A nanobody against SdpR, round by round

The surface this nanobody covers on the transcriptional repressor SdpR, from the Terrabacteria group, brings together helices, a short strand and a loop, with a mix of charged, polar and nonpolar side chains. All the structures and binding effects here are computed rather than measured, and they could be mistaken.

Target sequence: MNNNYGEYALIFKALSDATRLEILEMIKTKELCACHILKKFNITQPTLSYHMKILKDGELINCTKKGSWIHYSLNQEKIIELETFFRSLKK

Starting binder: QVQLQESGGGLVQAGGSLRLSCAGSGRFDGIDKMAWFRQAPGKEREFVSSIKLSGGIPVYRDSVKGRFTIARDNAANAVYLQMNSLKPEDTAVYYCAAKESKPQYRYWGQGTQVTVSS

Backbone model:
Amino acid sequence: MNNNYGEYALIFKALSDATRLEILEMIKTKELCACHILKKFNITQPTLSYHMKILKDGELINCTKKGSWIHYSLNQEKIIELETFFRSLKK
Amino acid sequence: QVQLQESGGGLVQAGGSLRLSCAGSGRFDGIDKMAWFRQAPGKEREFVSSIKLSGGIPVYRDSVKGRFTIARDNAANAVYLQMNSLKPEDTAVYYCAAKESKPQYRYWGQGTQVTVSS
């Protein structure tokens, strides 16, 4: 089995935070702009950028610039890859 | 630099099968993963399946799992998508894509139409 476990470690690091899990929940079915995420969590833009960088490094999100704002969506391929990985650990 | 060409699309009755092929040309040294995406009329392009060229477990969207099988032939720079038990909802243009180590798929084929009639 040729898995990149270093890549998985980055993903699990990204998932090990309650705020980032809530962000993923917000975008699981729809693309949202950074402005909506900022309003929901009442956090500063540098704080959001910190979280989104970690999620991006784990490939859990897609980023698209639309006008003045970055829009975020869930990377469904990566989520399915994680599900497949966990299934492979079961008998 | 990398070029992809899909083939094998067509019209098929529900419950039928099709096999899509994606032939790659150019320099594949840096290609990490190849994938199939699809786009139905009026809908966003969606992920179908992917496979790492180094090996590992293929990935499938839930709605095709168990019906579609992706395979690779690294010597031919090719990937295939065997589509069984086809449903009208599988009707779409199917695109082959390839990416390097970065997460975005950089190379895309022209697409091949798959139409599943009821």
């Amino acid at each position: 089995m040729n898995n990149n476990y270093g890549e998985y470690a980055l993903i699990f690091k990204a998932l090990s935070d309650a705020t980032r899990l809530e962000i993923l929940e917000m975008i699981k079915t729809k693309e949202l702009c950074a402005c909506h995420i900022l309003k929901k969590f009442n956090i500063t833009q540098p704080t959001l950028s910190y979280h989104m960088k970690i999620l991006k490094d784990g490939e859990l999100i897609n980023c698209t610039k639309k006008g003045s704002w970055i829009h975020y969506s869930l990377n469904q391929e990566k989520i399915i890859e994680l599900e497949t990985f966990f299934r492979s650990l079961k008998k | 630099q990398v070029q992809l060409q899909e083939s094998g699309g067509g019209l098929v009755q529900a419950g039928g099968s099709l096999r899509l092929s994606c032939a790659g040309s150019g320099r594949f040294d840096g290609i990490d993963k190849m994938a199939w995406f699809r786009q139905a009329p009026g809908k966003e392009r969606e992920f179908v399946s992917s496979i790492k060229l180094s090996g590992g477990i293929p990935v499938y969207r839930d709605s095709v799992k168990g019906r579609f099988t992706i395979a690779r032939d690294n010597a031919a720079n090719a990937v295939y998508l065997q589509m069984n038990s086809l449903k009208p909802e599988d009707t779409a243009v199917y695109y082959c894509a390839a990416k390097e180590s970065k997460p975005q798929y950089r190379y895309w084929g022209q697409g091949t139409q798959v139409t599943v009639s009821s």

Residues are numbered sequentially along each chain, not by an antibody scheme. Each round modifies the parent, meaning the best design so far.

Round 1 makes p.Ser50Glu, p.Lys52Glu and p.Pro58Leu in the binder's CDR2 loop. The starting design has no reliable placement on the target, so the old contacts are unknown. For predicted binding, the combination is harmful. The variant cannot be placed either, leaving no contacts to explain why.

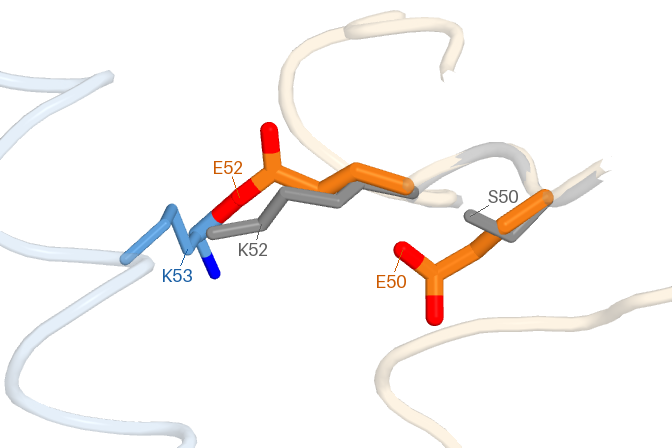
Binder p.Lys52Glu and p.Ser50Glu near target Lys53, with the old binder laid onto the new pose, old side chains gray, new ones orange and target residues blue. In every panel, a dashed line is a polar contact in that particular model; the discussion ignores those that don't recur across predictions.

Round 2 tries p.Arg106Asp in the binder's CDR3, where the arginine has no known partner. The computed effect on binding is about neutral. Despite the charge reversal, the pose remains uncertain, and the parent stays.

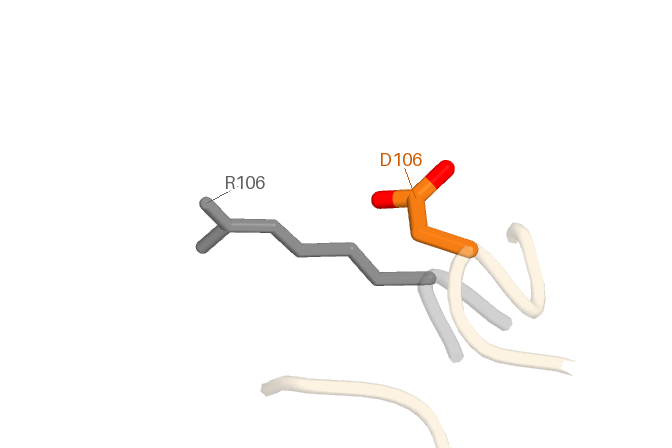
Binder p.Arg106Asp, with no target residue close enough to draw.

Round 3 pairs p.Ser50Arg with p.Ser54Pro, replacing binder CDR2 serines whose contacts are also unknown. In the prediction, the change seems to hurt. No dependable pose emerges to suggest a cause.

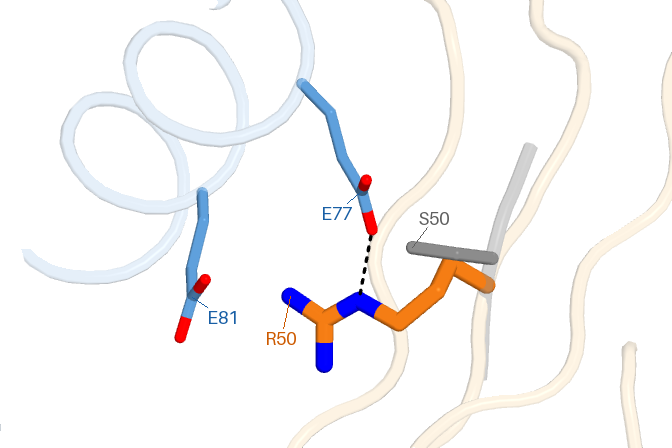
Binder p.Ser50Arg with target Glu77 and Glu81.

Round 4 makes p.Gly55Asp in CDR2 of the same unplaced parent. Edited this way, the binder is expected to bind more strongly, and it becomes the parent. The complex now has a credible pose, although binder Asp55 makes no lasting target contact. Replacing a flexible glycine may help indirectly by shaping the loop.

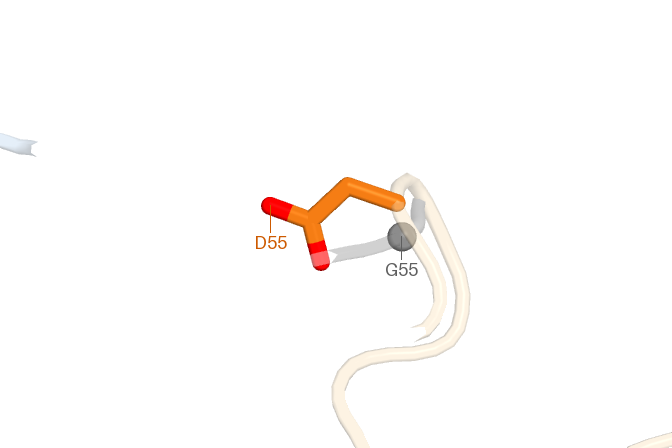
Binder p.Gly55Asp, with the old binder laid onto the new pose and no target residue near enough to show.

Round 5 combines p.Lys33Arg, p.Lys52Arg and p.Tyr105His. In the parent, Lys33 of CDR1 forms salt bridges with Glu77 and Glu81 on a target helix, Lys52 grazes target Asn2, and Tyr105 of CDR3 hydrogen-bonds to Glu77 and rests against it. The modelled interaction suffers. The pose becomes uncertain again, perhaps because the hold on Glu77 is disturbed, but no single substitution can be blamed.

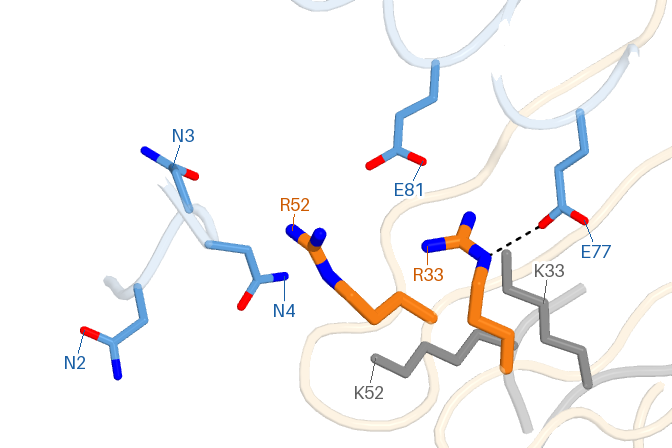
Binder p.Lys33Arg and p.Lys52Arg with target Asn2, Asn3, Asn4, Glu77 and Glu81.

Round 6 pairs p.Lys33Arg with p.Pro103Gly. Binder Lys33 bridges the two target glutamates, while Pro103 in CDR3 lies against target Glu59. The pair leaves the nanobody a stronger predicted binder, and both are carried forward. Arg33 keeps the salt bridges and Gly103 only brushes Glu59, while binder Gln104 gains contact with target Asn62 and a hydrogen bond to the backbone of target Cys63. Removing the rigid proline plausibly lets its neighbor reach this strand, though neither substitution is tested alone.

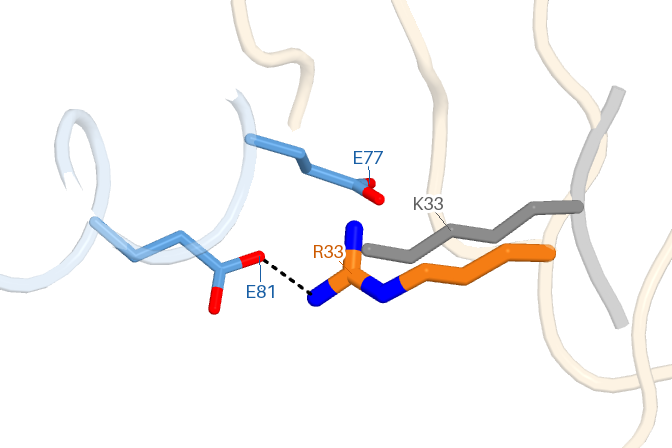
Binder p.Lys33Arg with target Glu77 and Glu81.

Round 7 makes p.Pro58Thr and p.Ser101Pro. Binder Pro58 has no regular partner, and Ser101 in CDR3 just reaches target Glu59. For predicted binding, the pair is essentially inconsequential, so the parent stays. Thr58 and Pro101 are as peripheral as the residues they replace, which probably explains the result.

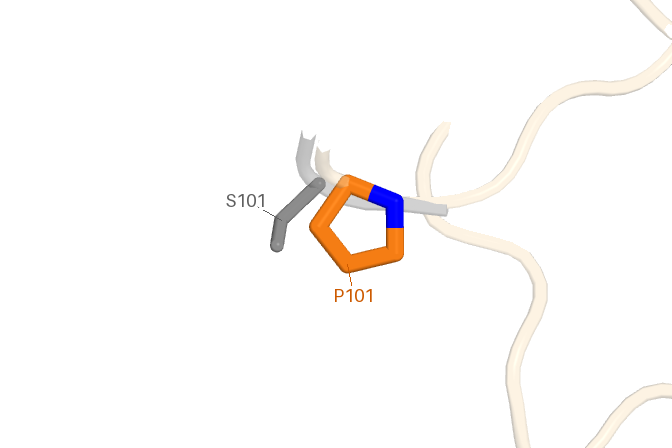
Binder p.Ser101Pro, with no target residue within drawing range.

Round 8 combines p.Arg33Lys, p.Pro58Thr and p.Arg106Asp. Binder Arg33 pairs with target Glu77 and Glu81, while the other two have no persistent contacts. The computed effect is favorable for binding, and this variant becomes the parent. Lys33 keeps both salt bridges. In the binder's framework, Phe47 now meets target Gln76 and hydrogen-bonds to it through its own backbone, while Glu44 loses its contacts with target Glu31. A small adjustment in fit may be responsible, but it cannot be traced to one substitution.

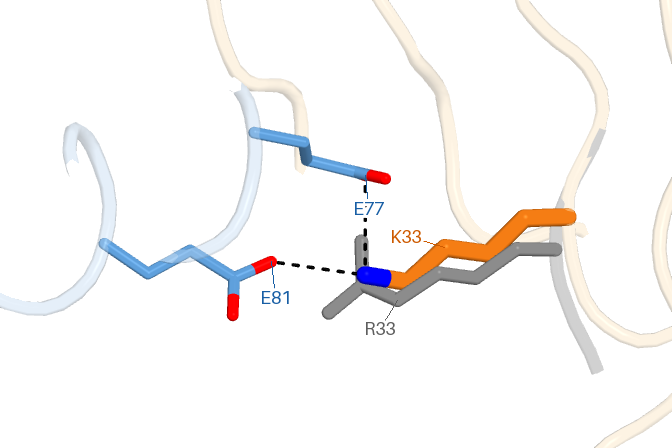
Binder p.Arg33Lys with target Glu77 and Glu81.

Round 9 tries p.Tyr105Glu, replacing the binder tyrosine that lies against target Glu77 and hydrogen-bonds to it. The change seems to hurt predicted binding badly. No trustworthy pose remains. The likely reason is that glutamate removes both the ring and the hydrogen-bond donor while setting one negative charge beside another.

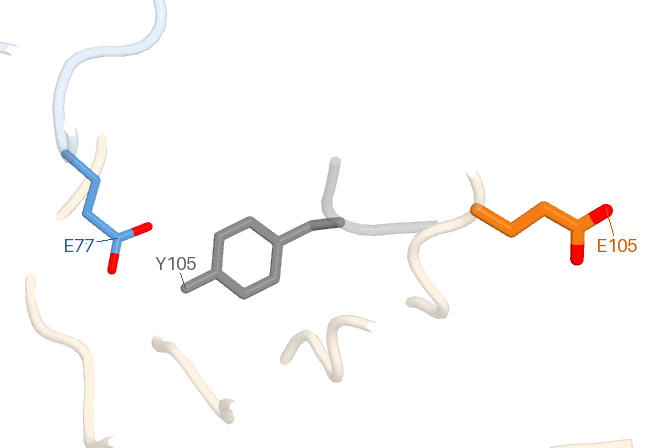
Binder p.Tyr105Glu beside target Glu77, with the variant laid onto the parent's pose.

Round 10 makes p.Lys33Ser, p.Gln104Arg and p.Tyr105Glu. Binder Lys33 and Tyr105 hold the target's acidic helix patch, and Gln104 touches target Asn62 while hydrogen-bonding to target Lys56 and the Cys63 backbone. With these substitutions, the binder is expected to bind far less strongly. It cannot be placed reliably. Since p.Tyr105Glu is very damaging alone, the round says little about the other two.

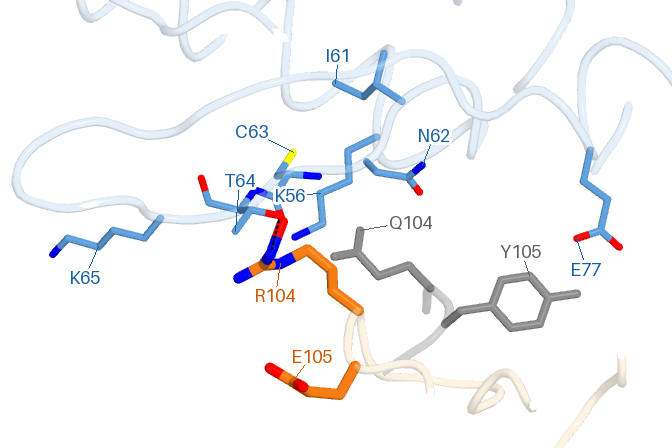
Binder p.Gln104Arg and p.Tyr105Glu with target Lys56, Ile61 through Lys65, and Glu77.

Round 11 pairs p.Ser50Asn with p.Tyr105His. Binder Ser50 and Tyr105 both hydrogen-bond to target Glu77, and the tyrosine also leans on it. The predicted interaction suffers. Asn50 bonds to target Glu77 and Glu81, and His105 keeps the tyrosine's contacts, but the pose shifts. Binder Lys33 loses its bridge to Glu77 and approaches the like charge of target Lys78. Binder Phe47 loses its hydrogen bond to target Gln76, and binder Glu44 leaves target Lys30, although binder Val59 gains contact with Glu81. The losses apparently outweigh the gains, a reason to look beyond the substituted residue.

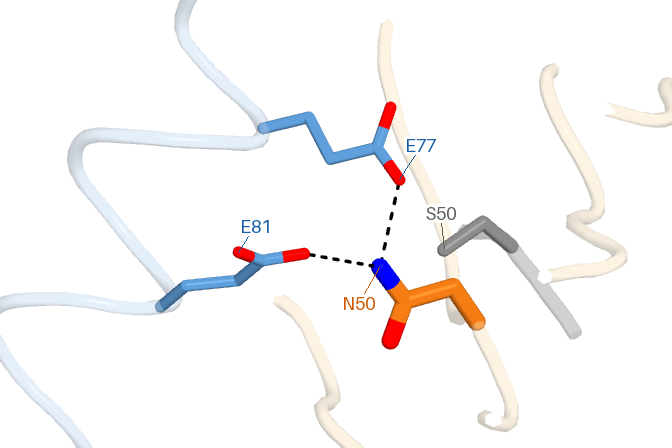
Binder p.Ser50Asn with target Glu77 and Glu81.

Round 12 combines p.Lys33Arg and p.Ser50Asp. Both old residues engage target Glu77, and the lysine also reaches Glu81. The pair leaves the nanobody a much weaker predicted binder. Its pose is unresolved. Arginine preserves the salt bridges in round 6, so suspicion falls on binder Asp50, whose negative charge would face Glu77.

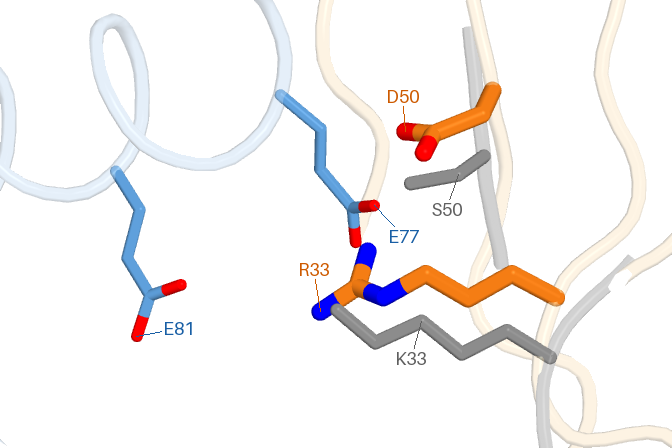
Binder p.Lys33Arg and p.Ser50Asp with target Glu77 and Glu81.

Round 13 makes p.Lys33Tyr, p.Ser50Thr and p.Gln104Glu. Binder Lys33 and Ser50 contact the target's acidic patch, while Gln104 links to target Lys56 and the strand. For modelled binding, the set is very harmful. No clear pose survives. Losing the positive charge at position 33 and the amide donor at 104 could both matter, as could threonine's extra bulk.

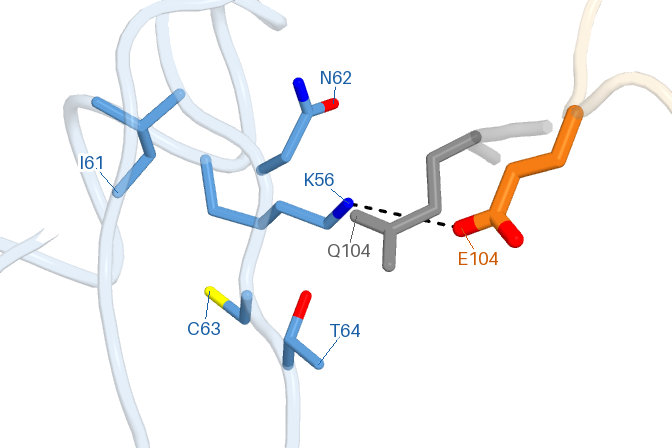
Binder p.Gln104Glu with target Lys56 and Ile61 through Thr64.

Round 14 tries p.Gln104Phe. The binder's glutamine hydrogen-bonds to target Lys56 and the Cys63 backbone and sits against Asn62. The computed effect is strongly unfavorable for binding. Phe104 rests on Lys56, but the glutamine's hydrogen bonds and strand contact are gone. A nonpolar ring cannot bond as an amide does, and a regained hydrogen bond from binder Glu44 to the backbone of target Glu31 apparently cannot compensate.

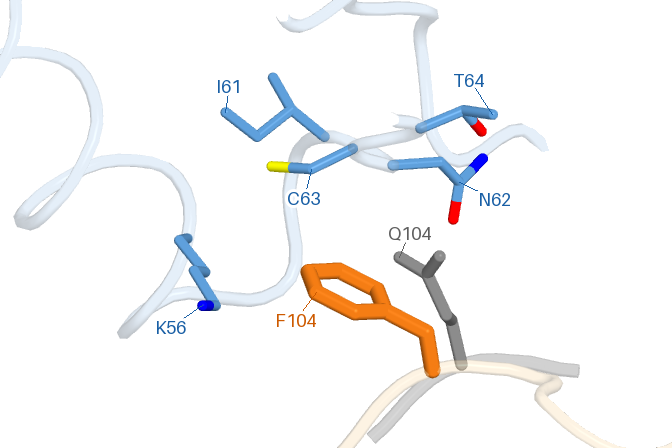
Binder p.Gln104Phe with target Lys56 and Ile61 through Thr64.

Round 15 combines p.Lys33Thr, p.Ser50Gly and p.Val59Asp. Binder Lys33 and Ser50 engage the acidic patch, and Val59 in CDR2 nestles against target Ile80. In the prediction, the change seems to hurt severely. The binder has no settled position. Each substitution could contribute, by removing salt bridges, deleting a hydroxyl or putting a charge against a nonpolar side chain.

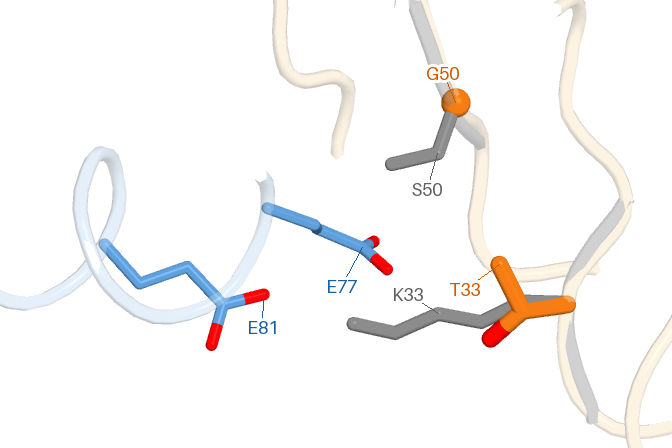
Binder p.Lys33Thr and p.Ser50Gly near target Glu77 and Glu81, with the variant laid onto the parent's pose.

Round 16 tries p.Gln104His, replacing the binder's link to target Lys56, Asn62 and Cys63. So edited, the binder is expected to bind far less strongly. His104 only skims target Lys56, Ile61 and Asn62. Binder Phe47 loses its hold on target Gln76, and binder Glu44 nears the like charge of target Glu31. Polarity alone seems insufficient here, probably because histidine lacks glutamine's flexible reach.

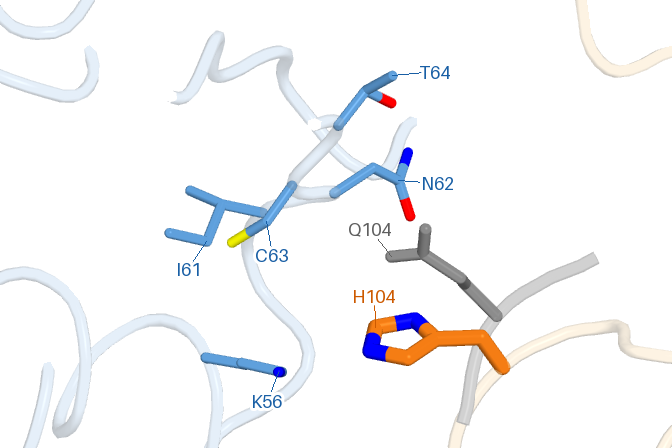
Binder p.Gln104His with target Lys56 and Ile61 through Thr64.

The best design overall comes from round 8: QVQLQESGGGLVQAGGSLRLSCAGSGRFDGIDKMAWFRQAPGKEREFVSSIKLSDGITVYRDSVKGRFTIARDNAANAVYLQMNSLKPEDTAVYYCAAKESKGQYDYWGQGTQVTVSS

It carries p.Gly55Asp, p.Pro58Thr, p.Pro103Gly and p.Arg106Asp, and is predicted to bind far better than the start, with moderate confidence in the modelled interface. None of the four is a main contact, so any benefit they bring is probably indirect.

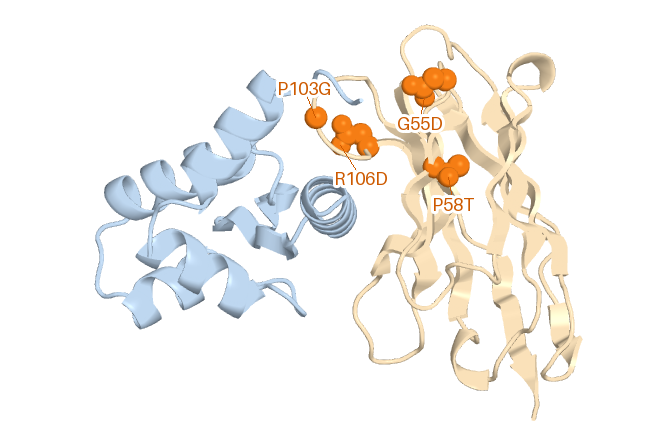
The whole final complex, with the target pale blue, the binder pale orange and side chains that differ from the start as orange spheres.

Against this target, the predictions favor a binder that meets Glu77 and Glu81 with positive charge and hydrogen-bond donors. That means lysine or arginine at binder position 33, a small serine at 50 and tyrosine at 105. They also favor glutamine at binder position 104, joining target Lys56 to the strand at Asn62 and Cys63. Binder Phe47 and Val59 give target Ile80 nonpolar cover, though neither is tested alone.

The predictions disfavor acidic side chains facing target Glu77, most clearly at binder position 105 and probably at 50, as well as phenylalanine or histidine at 104. Every variant lacking a positive charge at 33 also fares badly, though always with other substitutions. Like charges remain close between binder Asp62 and target Glu83, and between binder Lys65 and target Arg87, and relieving them is untested. The computed gains come from adjusting the surrounding loops while preserving the chemistry of the central contacts.